Designing a nanobody against ribosomal protein L27

The target is 60S ribosomal protein L27 from Anaeramoeba flamelloides.

Target sequence: MNIYKEKKAVILLRGRFAGRKAVVIQNWDEANPKGYNFPHCLVVGIDHYPKKINRQMKKRQKARRSSVKPFVKVVNQAHLMPTRYNISLNVSKKKANLKLFGDVSTRSEMKKELKKALTKKYLNGKNKWLFTKLRF

Starting nanobody, numbered sequentially along the chain: QVQLQESGGGLVQPGGSLRLSCTASESISRFMLLGWYRQISGKERELVARIFLKPDEIDYSDSVKGRFTITRDNTKNTVYLQMNSLKRGDTAVYYCNAAFFRRGGIRDIWGQGTQVTVSS

Predicted starting complex, target first:
């Protein structure tokens, strides 16, 4: 049974981003013939969480505070915890995949697309759980 | 401080069964996950099986699927690993592991380990 399927929201258990919330973009339950000898996922997560805004803030201040800074990472499935949430980012697989992750330039462009998608979700009030720090 | 106590290891013939137990010193309903890792001599510690408590999900390594079953008893603060159809390759020290969220971070705790030896 694949508990880390695409769109699954997960929590990272190890590494620099331990405790951070993320969404599975791609999943491999078996060793990848191209060098990963463990089950893994490509994930996009929240590096810097957005801040609250109000109607009294200026337009530029609102834009800065509501921006989501993502991270993109390949993670060993043993270092992930599943959640009950499934989150659709509406980013095509052509724009977000492991092939793009492998090159600095294409990784940067993919990260920009994922940032746009995440920021849109936040501003529309969608998936609120994803945009808050992990709590007890 | 939370402590984990393993029991149930021992010597068994190939094809045999063992049941490992791991009891926590606190309520396990507060944990993120509980499970079992093993260390085969000369290798790194590897995941065997684990239970996530929210949501209620179970994760098995491919090498043990269909042979091992992890269960829990919240009233006894205990997680069990039923190991059936044991093979010589299952010989290892088995460690209970738990993770929980405290003071803004994820904390891992480990038991002392229990030896499982599969030999004729």
């Amino acid at each position: 049974m694949n508990i880390y399927k695409e769109k699954k929201a997960v929590i990272l258990l190890r590494g620099r981003f331990a405790g951070r919330k993320a969404v599975v973009i791609q999943n491999w339950d078996e060793a990848n013939p191209k060098g990963y000898n463990f089950p893994h996922c490509l994930v996009v997560g929240i590096d810097h969480y957005p801040k609250k805004i109000n109607r009294q803030m200026k337009k530029r201040q609102k834009a800065r505070r509501s921006s989501v800074k993502p991270f993109v990472k390949v993670v060993n499935q043993a270092h992930l915890m599943p959640t009950r949430y499934n989150i659709s980012l509406n980013v095509s697989k052509k724009k977000a995949n492991l092939k793009l992750f492998g090159d600095v330039s294409t990784r940067s462009e993919m990260k920009k697309e994922l940032k746009k998608a995440l920021t849109k979700k936040y501003l529309n009030g969608k998936n609120k759980w994803l945009f808050t720090k992990l709590r007890f | 401080q939370v402590q984990l106590q393993e029991s149930g290891g021992g010597l068994v013939q190939p094809g045999g069964s063992l049941r490992l137990s791991c009891t926590a010193s606190e309520s396990i309903s507060r944990f993120m996950l509980l499970g079992w890792y093993r260390q085969i001599s000369g290798k790194e510690r590897e995941l065997v099986a684990r239970i996530f408590l929210k949501p209620d999900e179970i994760d098995y390594s491919d090498s043990v699927k269909g042979r091992f079953t992890i269960t829990r008893d919240n009233t006894k603060n205990t997680v069990y690993l039923q190991m059936n159809s044991l093979k010589r390759g299952d010989t290892a020290v088995y460690y209970c592991n738990a993770a929980f969220f405290r003071r803004g971070g994820i904390r891992d705790i480990w038991g002392q380990g229990t030896q499982v030896t599969v030999s004729s």

All structures and binding outcomes here are computed predictions, and none comes from an experiment.

1. What happens if the binder takes F52W/D59I in CDR2? Prediction: It ranks far lower than the start, which remains the running best. Binder Phe52 rests against target Met81 and Pro82, and binder Asp59 against target Ile3. The variant has no reliable placement, so neither the larger ring nor the lost charge can be singled out.

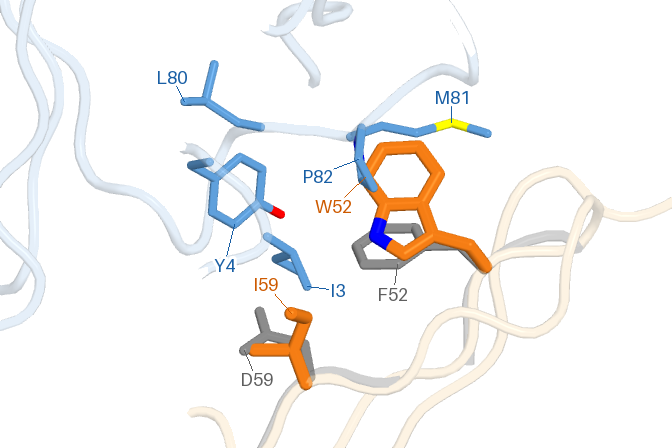
F52W/D59I overlaid on the earlier pose, with old side chains gray, new ones orange, and target residues, including Ile3, Met81 and Pro82, blue. Each close-up shows one of several predicted models, with close polar atoms joined by dashes; only those that persist from model to model count as bonds in the text.

2. How does R50A/F52T/F101G, across CDR2 and CDR3, fare? Prediction: The modelled interaction gets much weaker. Binder Arg50 hydrogen-bonds to target Tyr4 and the backbone of Gln77, Ala78 and Leu80, while binder Phe101 lies against target Leu134 and Phe136. Removing the arginine and both rings leaves no dependable pose.

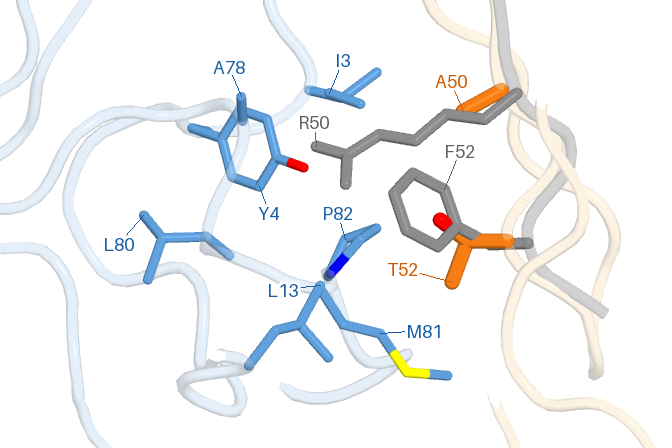
R50A/F52T on the earlier pose, near target Tyr4, Ala78 and Met81.

3. What about R50I/F52S/I106L? Prediction: This is a far poorer predicted binder. It removes the Arg50 hydrogen-bond donors and the Phe52 ring, and reshapes binder Ile106, which meets target Leu13 and Gly19. With the docking uncertain, the effects cannot be separated.

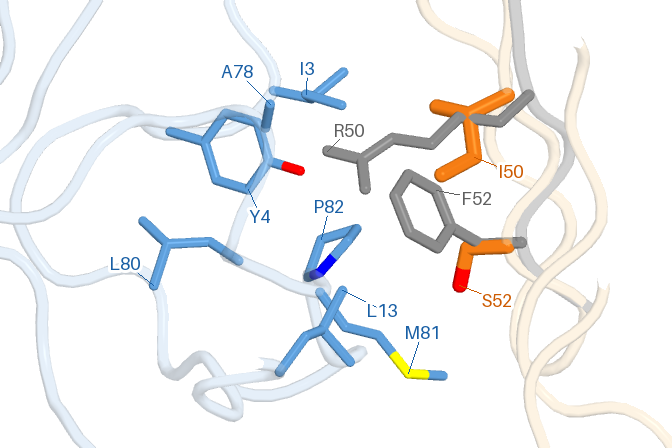
R50I/F52S on the earlier pose, near target Tyr4, Met81 and Pro82.

4. What does F101Y alone do in CDR3? Prediction: The design ranks far lower. Tyrosine adds a hydroxyl to the ring that touches target Leu134 and Phe136, and no convincing pose emerges. A polar group may be awkward beside these nonpolar residues.

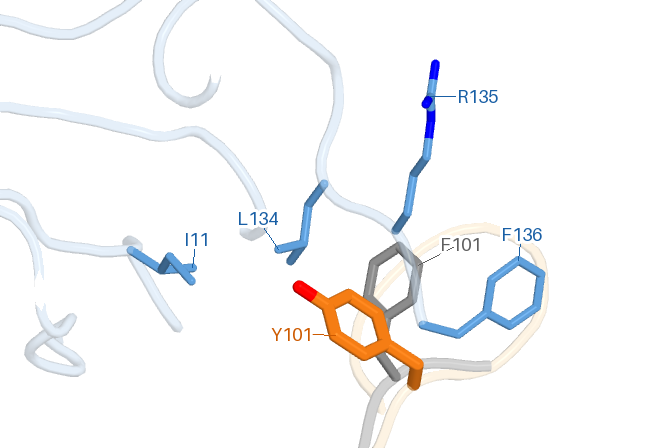
F101Y on the earlier pose, beside target Leu134 and Phe136.

5. And A99Y, in the same loop? Prediction: The modelled interaction gets stronger, and this becomes the running best. Binder Ala99 makes no lasting contact, whereas Tyr99 leans on target Leu13 and hydrogen-bonds to Arg14. The gain probably comes from a side chain that reaches both a nonpolar and a polar partner.

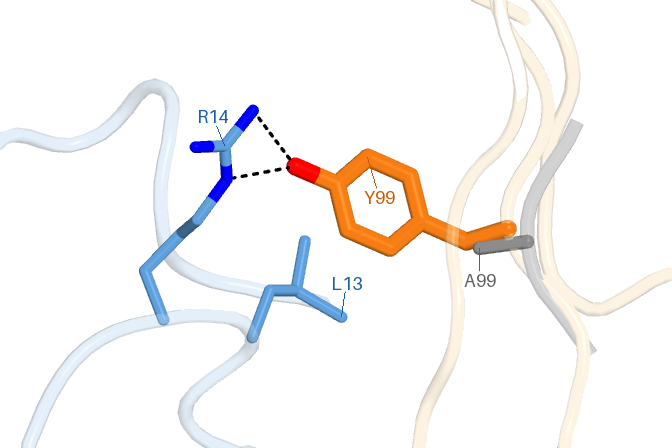
A99Y with target Leu13 and Arg14.

6. With Tyr99 carried forward, what follows from L33I/F52E/D108Y, one edit in each CDR? Prediction: The variant ranks far below the running best. Binder Leu33 normally touches target Leu13, and binder Asp108 forms a salt bridge with target Arg14. Losing that charge pair could hurt, as could placing an acid by target Met81, but there is no trustworthy pose to judge from.

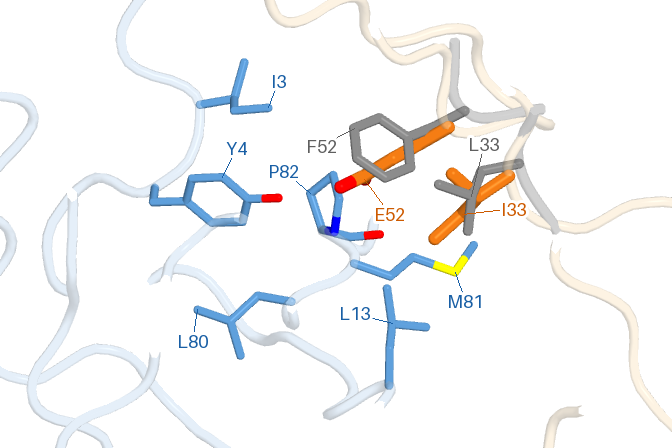
L33I/F52E on the earlier pose, near target Leu13, Met81 and Pro82.

7. Where does F52L/Y99E/F101M land? Prediction: Predicted binding is much weaker. The binder gives up rings that contact target Met81 and Pro82, Leu13 and Arg14, and Leu134 and Phe136, respectively. Its position becomes uncertain, plausibly because so much aromatic surface goes at once.

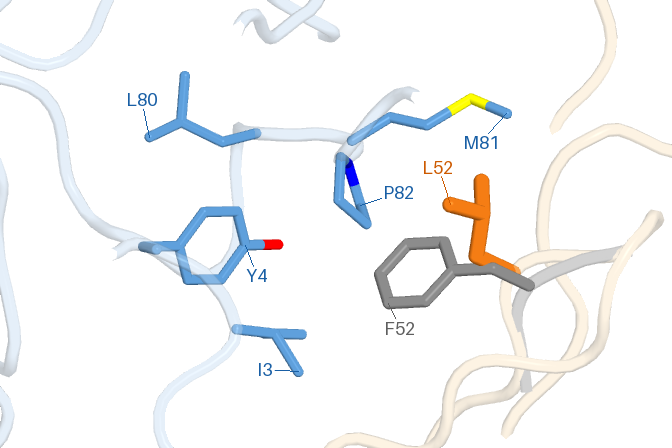
F52L on the earlier pose, near target Met81 and Pro82.

8. What does R50Y do by itself? Prediction: It makes a far poorer predicted binder, with no settled pose. Arginine's long, flexible side chain can donate hydrogen bonds in several directions. Tyrosine probably cannot reproduce that network with target Tyr4 and the backbone around Ala78.

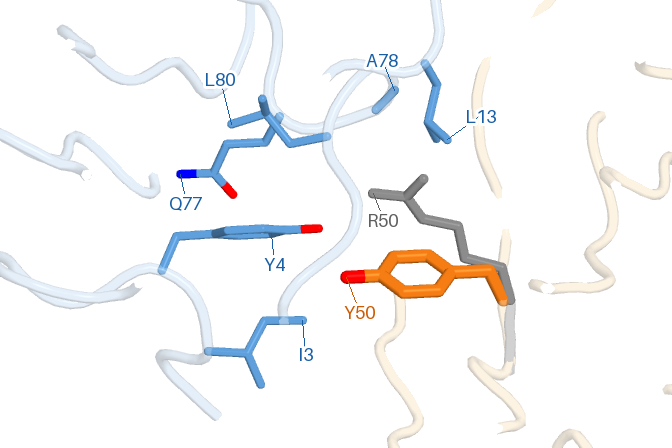
R50Y on the earlier pose, among target Tyr4, Gln77, Ala78 and Leu80.

9. And F52L by itself? Prediction: The design ranks far lower and cannot be placed reliably. Leucine is still hydrophobic, so the contact with target Met81 and Pro82 seems to depend on the size or flat face of phenylalanine.

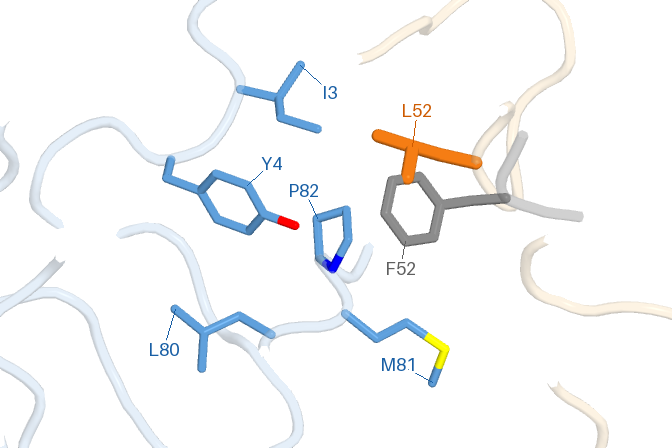
F52L with target Leu80, Met81 and Pro82.

10. How does R50L/Y99W/I106L compare? Prediction: The modelled interaction weakens greatly. A leucine side chain at binder position 50 cannot hydrogen-bond, and the other edits alter two neighbours of target Leu13. No clear pose results; round 8 suggests that losing Arg50 could be enough.

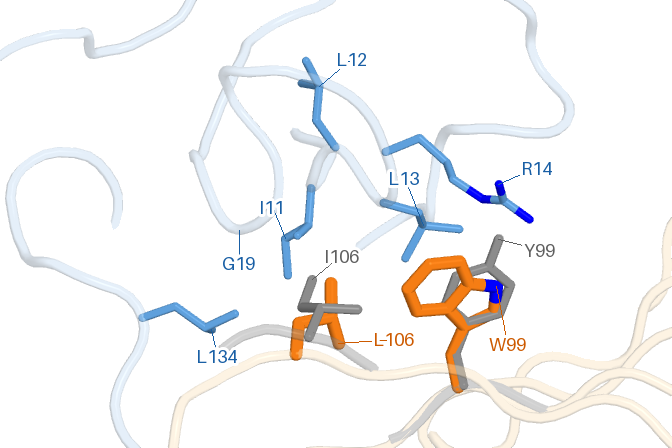
Y99W/I106L on the earlier pose, near target Leu13, Arg14 and Gly19.

11. What comes of P55V in CDR2? Prediction: The ranking is about level, and the edit is not kept. Binder Pro55 touches target Pro82 and Thr83, while valine shifts to Thr83 and Arg84. Binder Leu33 and Ile106 also pick up target Met81 and Ala18, respectively, so added contacts need not mean a higher rank.

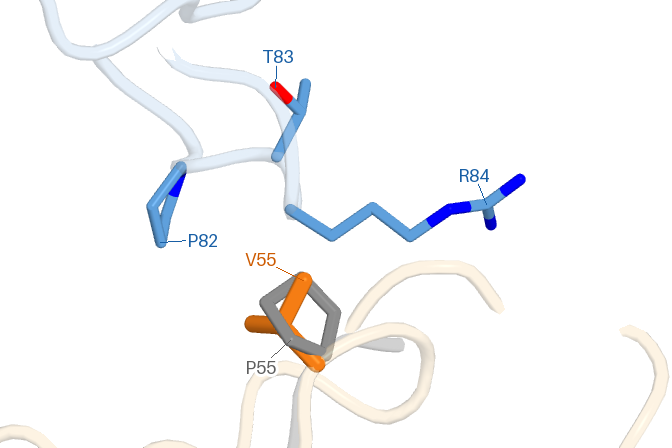
P55V with target Pro82, Thr83 and Arg84.

12. What if CDR3 takes Y99W/F101Y? Prediction: It ranks lower. Binder Trp99 lies against target Leu13 and Arg14 but lacks tyrosine's hydrogen bond. Binder Tyr101 keeps target Phe136 but loses Leu134, and binder Arg50 loses its bond to the backbone of target Leu80. Any of these losses may contribute, although Tyr101 is compatible with a pose here, unlike in round 4.

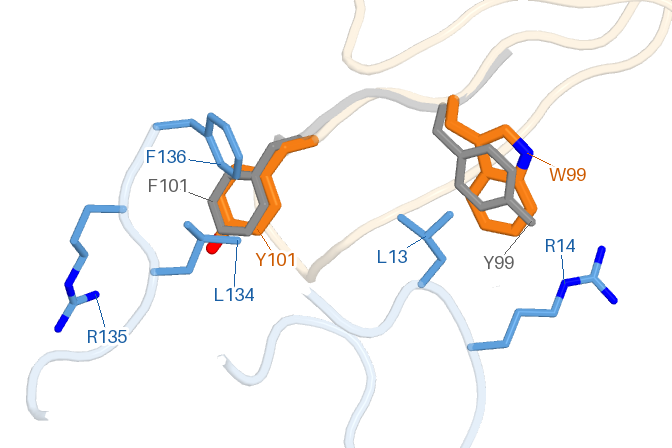
Y99W/F101Y with target Leu13, Arg14, Leu134 and Phe136.

13. What is the effect of L33I/E57R/Y99V? Prediction: The result is a much poorer predicted binder. Binder Val99 only grazes target Leu13 and has no bond to Arg14, while binder Pro55 leaves target Pro82 and Thr83. These losses apparently outweigh new contacts from binder Ile33 to target Met81 and from binder Ile106 to target Phe136. Position 57 only skims target Ile3 with either charge.

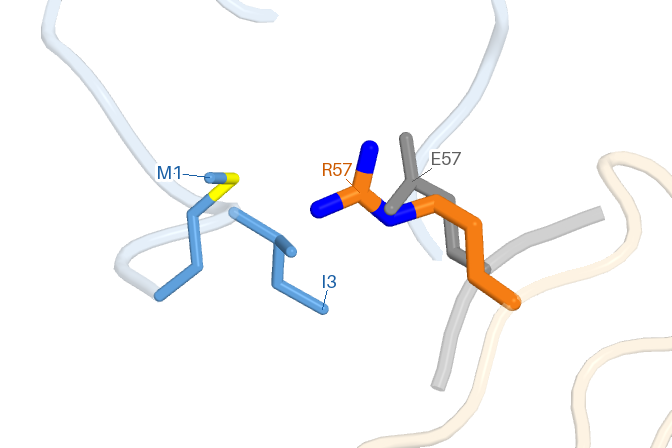
E57R with target Met1 and Ile3.

14. How about E57L/D108E? Prediction: It ranks higher and becomes the running best. Binder Glu57 hardly reaches target Ile3, whereas Leu57 settles against target Pro82, a nonpolar match. The longer binder Glu108 preserves the salt bridge to target Arg14. Either edit may supply the gain, which comes despite binder Arg50 losing its bond to the backbone of target Leu80.

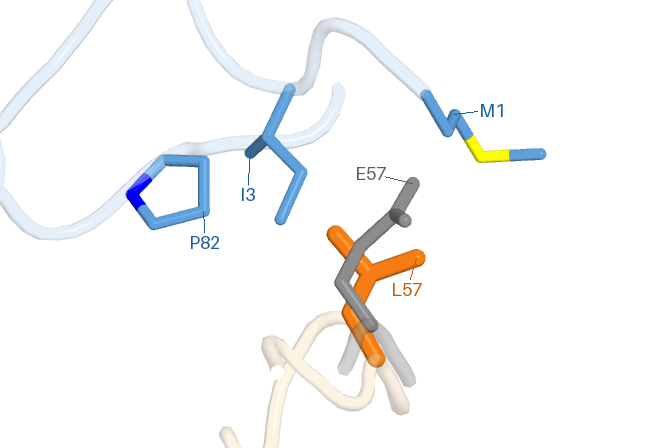
E57L with target Met1, Ile3 and Pro82.

15. On that design, what does P55L/I58L/G105R do? Prediction: The modelled interaction gets stronger, and all three edits are kept. Binder Pro55 touches only target Thr83, but Leu55 spans Pro82, Thr83 and Arg84. Binder Lys54 gains target Phe136 as binder Leu57 leaves target Pro82. Position 58 still just brushes target Ile3, and 105 still has no stable contact, so Leu55 is a plausible contributor, though never tested alone.

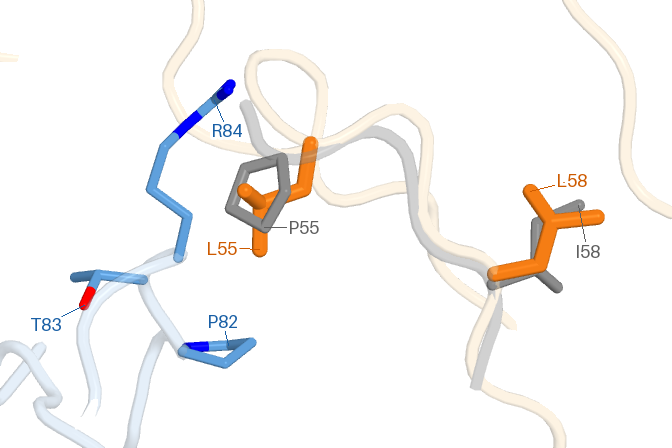
P55L/I58L with target Pro82, Thr83 and Arg84.

16. Where does K54E/Y99D/I106V rank? Prediction: Lower than the running best. Binder Glu54 trades contact with target Phe136 for a salt bridge to Arg84. Binder Asp99 pairs with target Arg14 but gives up Leu13. Binder Val106 keeps target Leu13 and exchanges Gly19 and Leu134 for Ala18. The new charge pairs, which compete with water, may not repay the lost nonpolar contact.

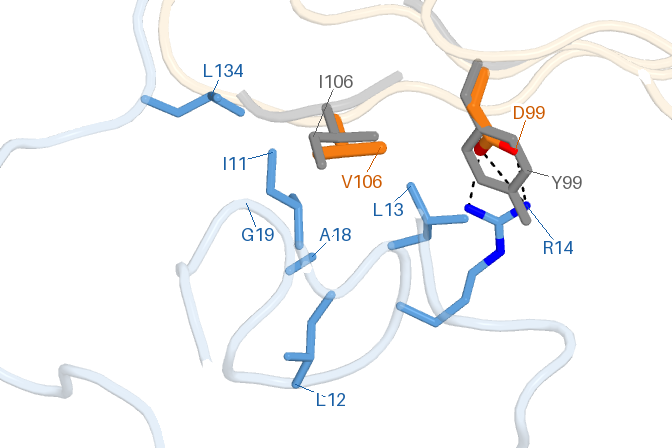
Y99D/I106V with target Leu13, Arg14, Ala18, Gly19 and Leu134.

The best design overall comes from round 15 and carries P55L/E57L/I58L/A99Y/G105R/D108E. It ranks far higher than the start, and its interface is predicted with confidence.

Final sequence: QVQLQESGGGLVQPGGSLRLSCTASESISRFMLLGWYRQISGKERELVARIFLKLDLLDYSDSVKGRFTITRDNTKNTVYLQMNSLKRGDTAVYYCNAYFFRRGRIREIWGQGTQVTVSS

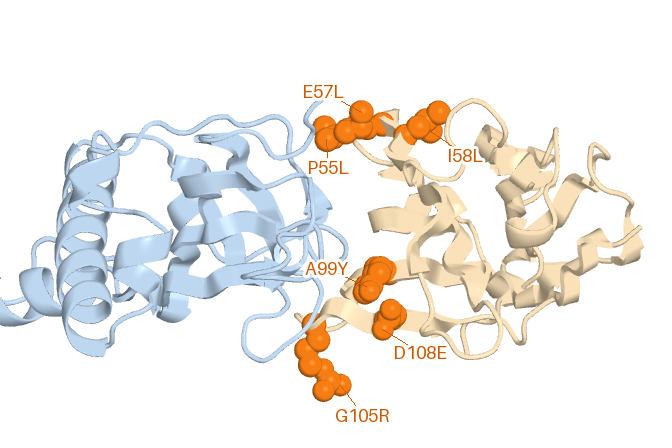
The final complex, with the target pale blue, the binder pale orange and side chains that differ from the start as orange spheres.

What, then, does this target want from a binder? In CDR2, the predictions favor Arg50, for hydrogen bonds to target Tyr4 and the backbone of Gln77 and Ala78, and Phe52, for a ring against target Met81 and Pro82. They also favor designs with Leu55 along target Pro82 to Arg84 and Leu57 by target Ile3, though both arrive alongside other edits.

In CDR3, they favor Tyr99 against target Leu13 and Arg14, Phe101 against target Leu134 and Phe136, and an acid at 108 to pair with target Arg14. Binder Leu33 and Ile106 add nonpolar cover around target Leu13, but neither is tested alone.

The predictions argue against replacing Arg50 or Phe52, adding a hydroxyl to Phe101, or trading the Tyr99 ring and other nonpolar contacts for extra salt bridges.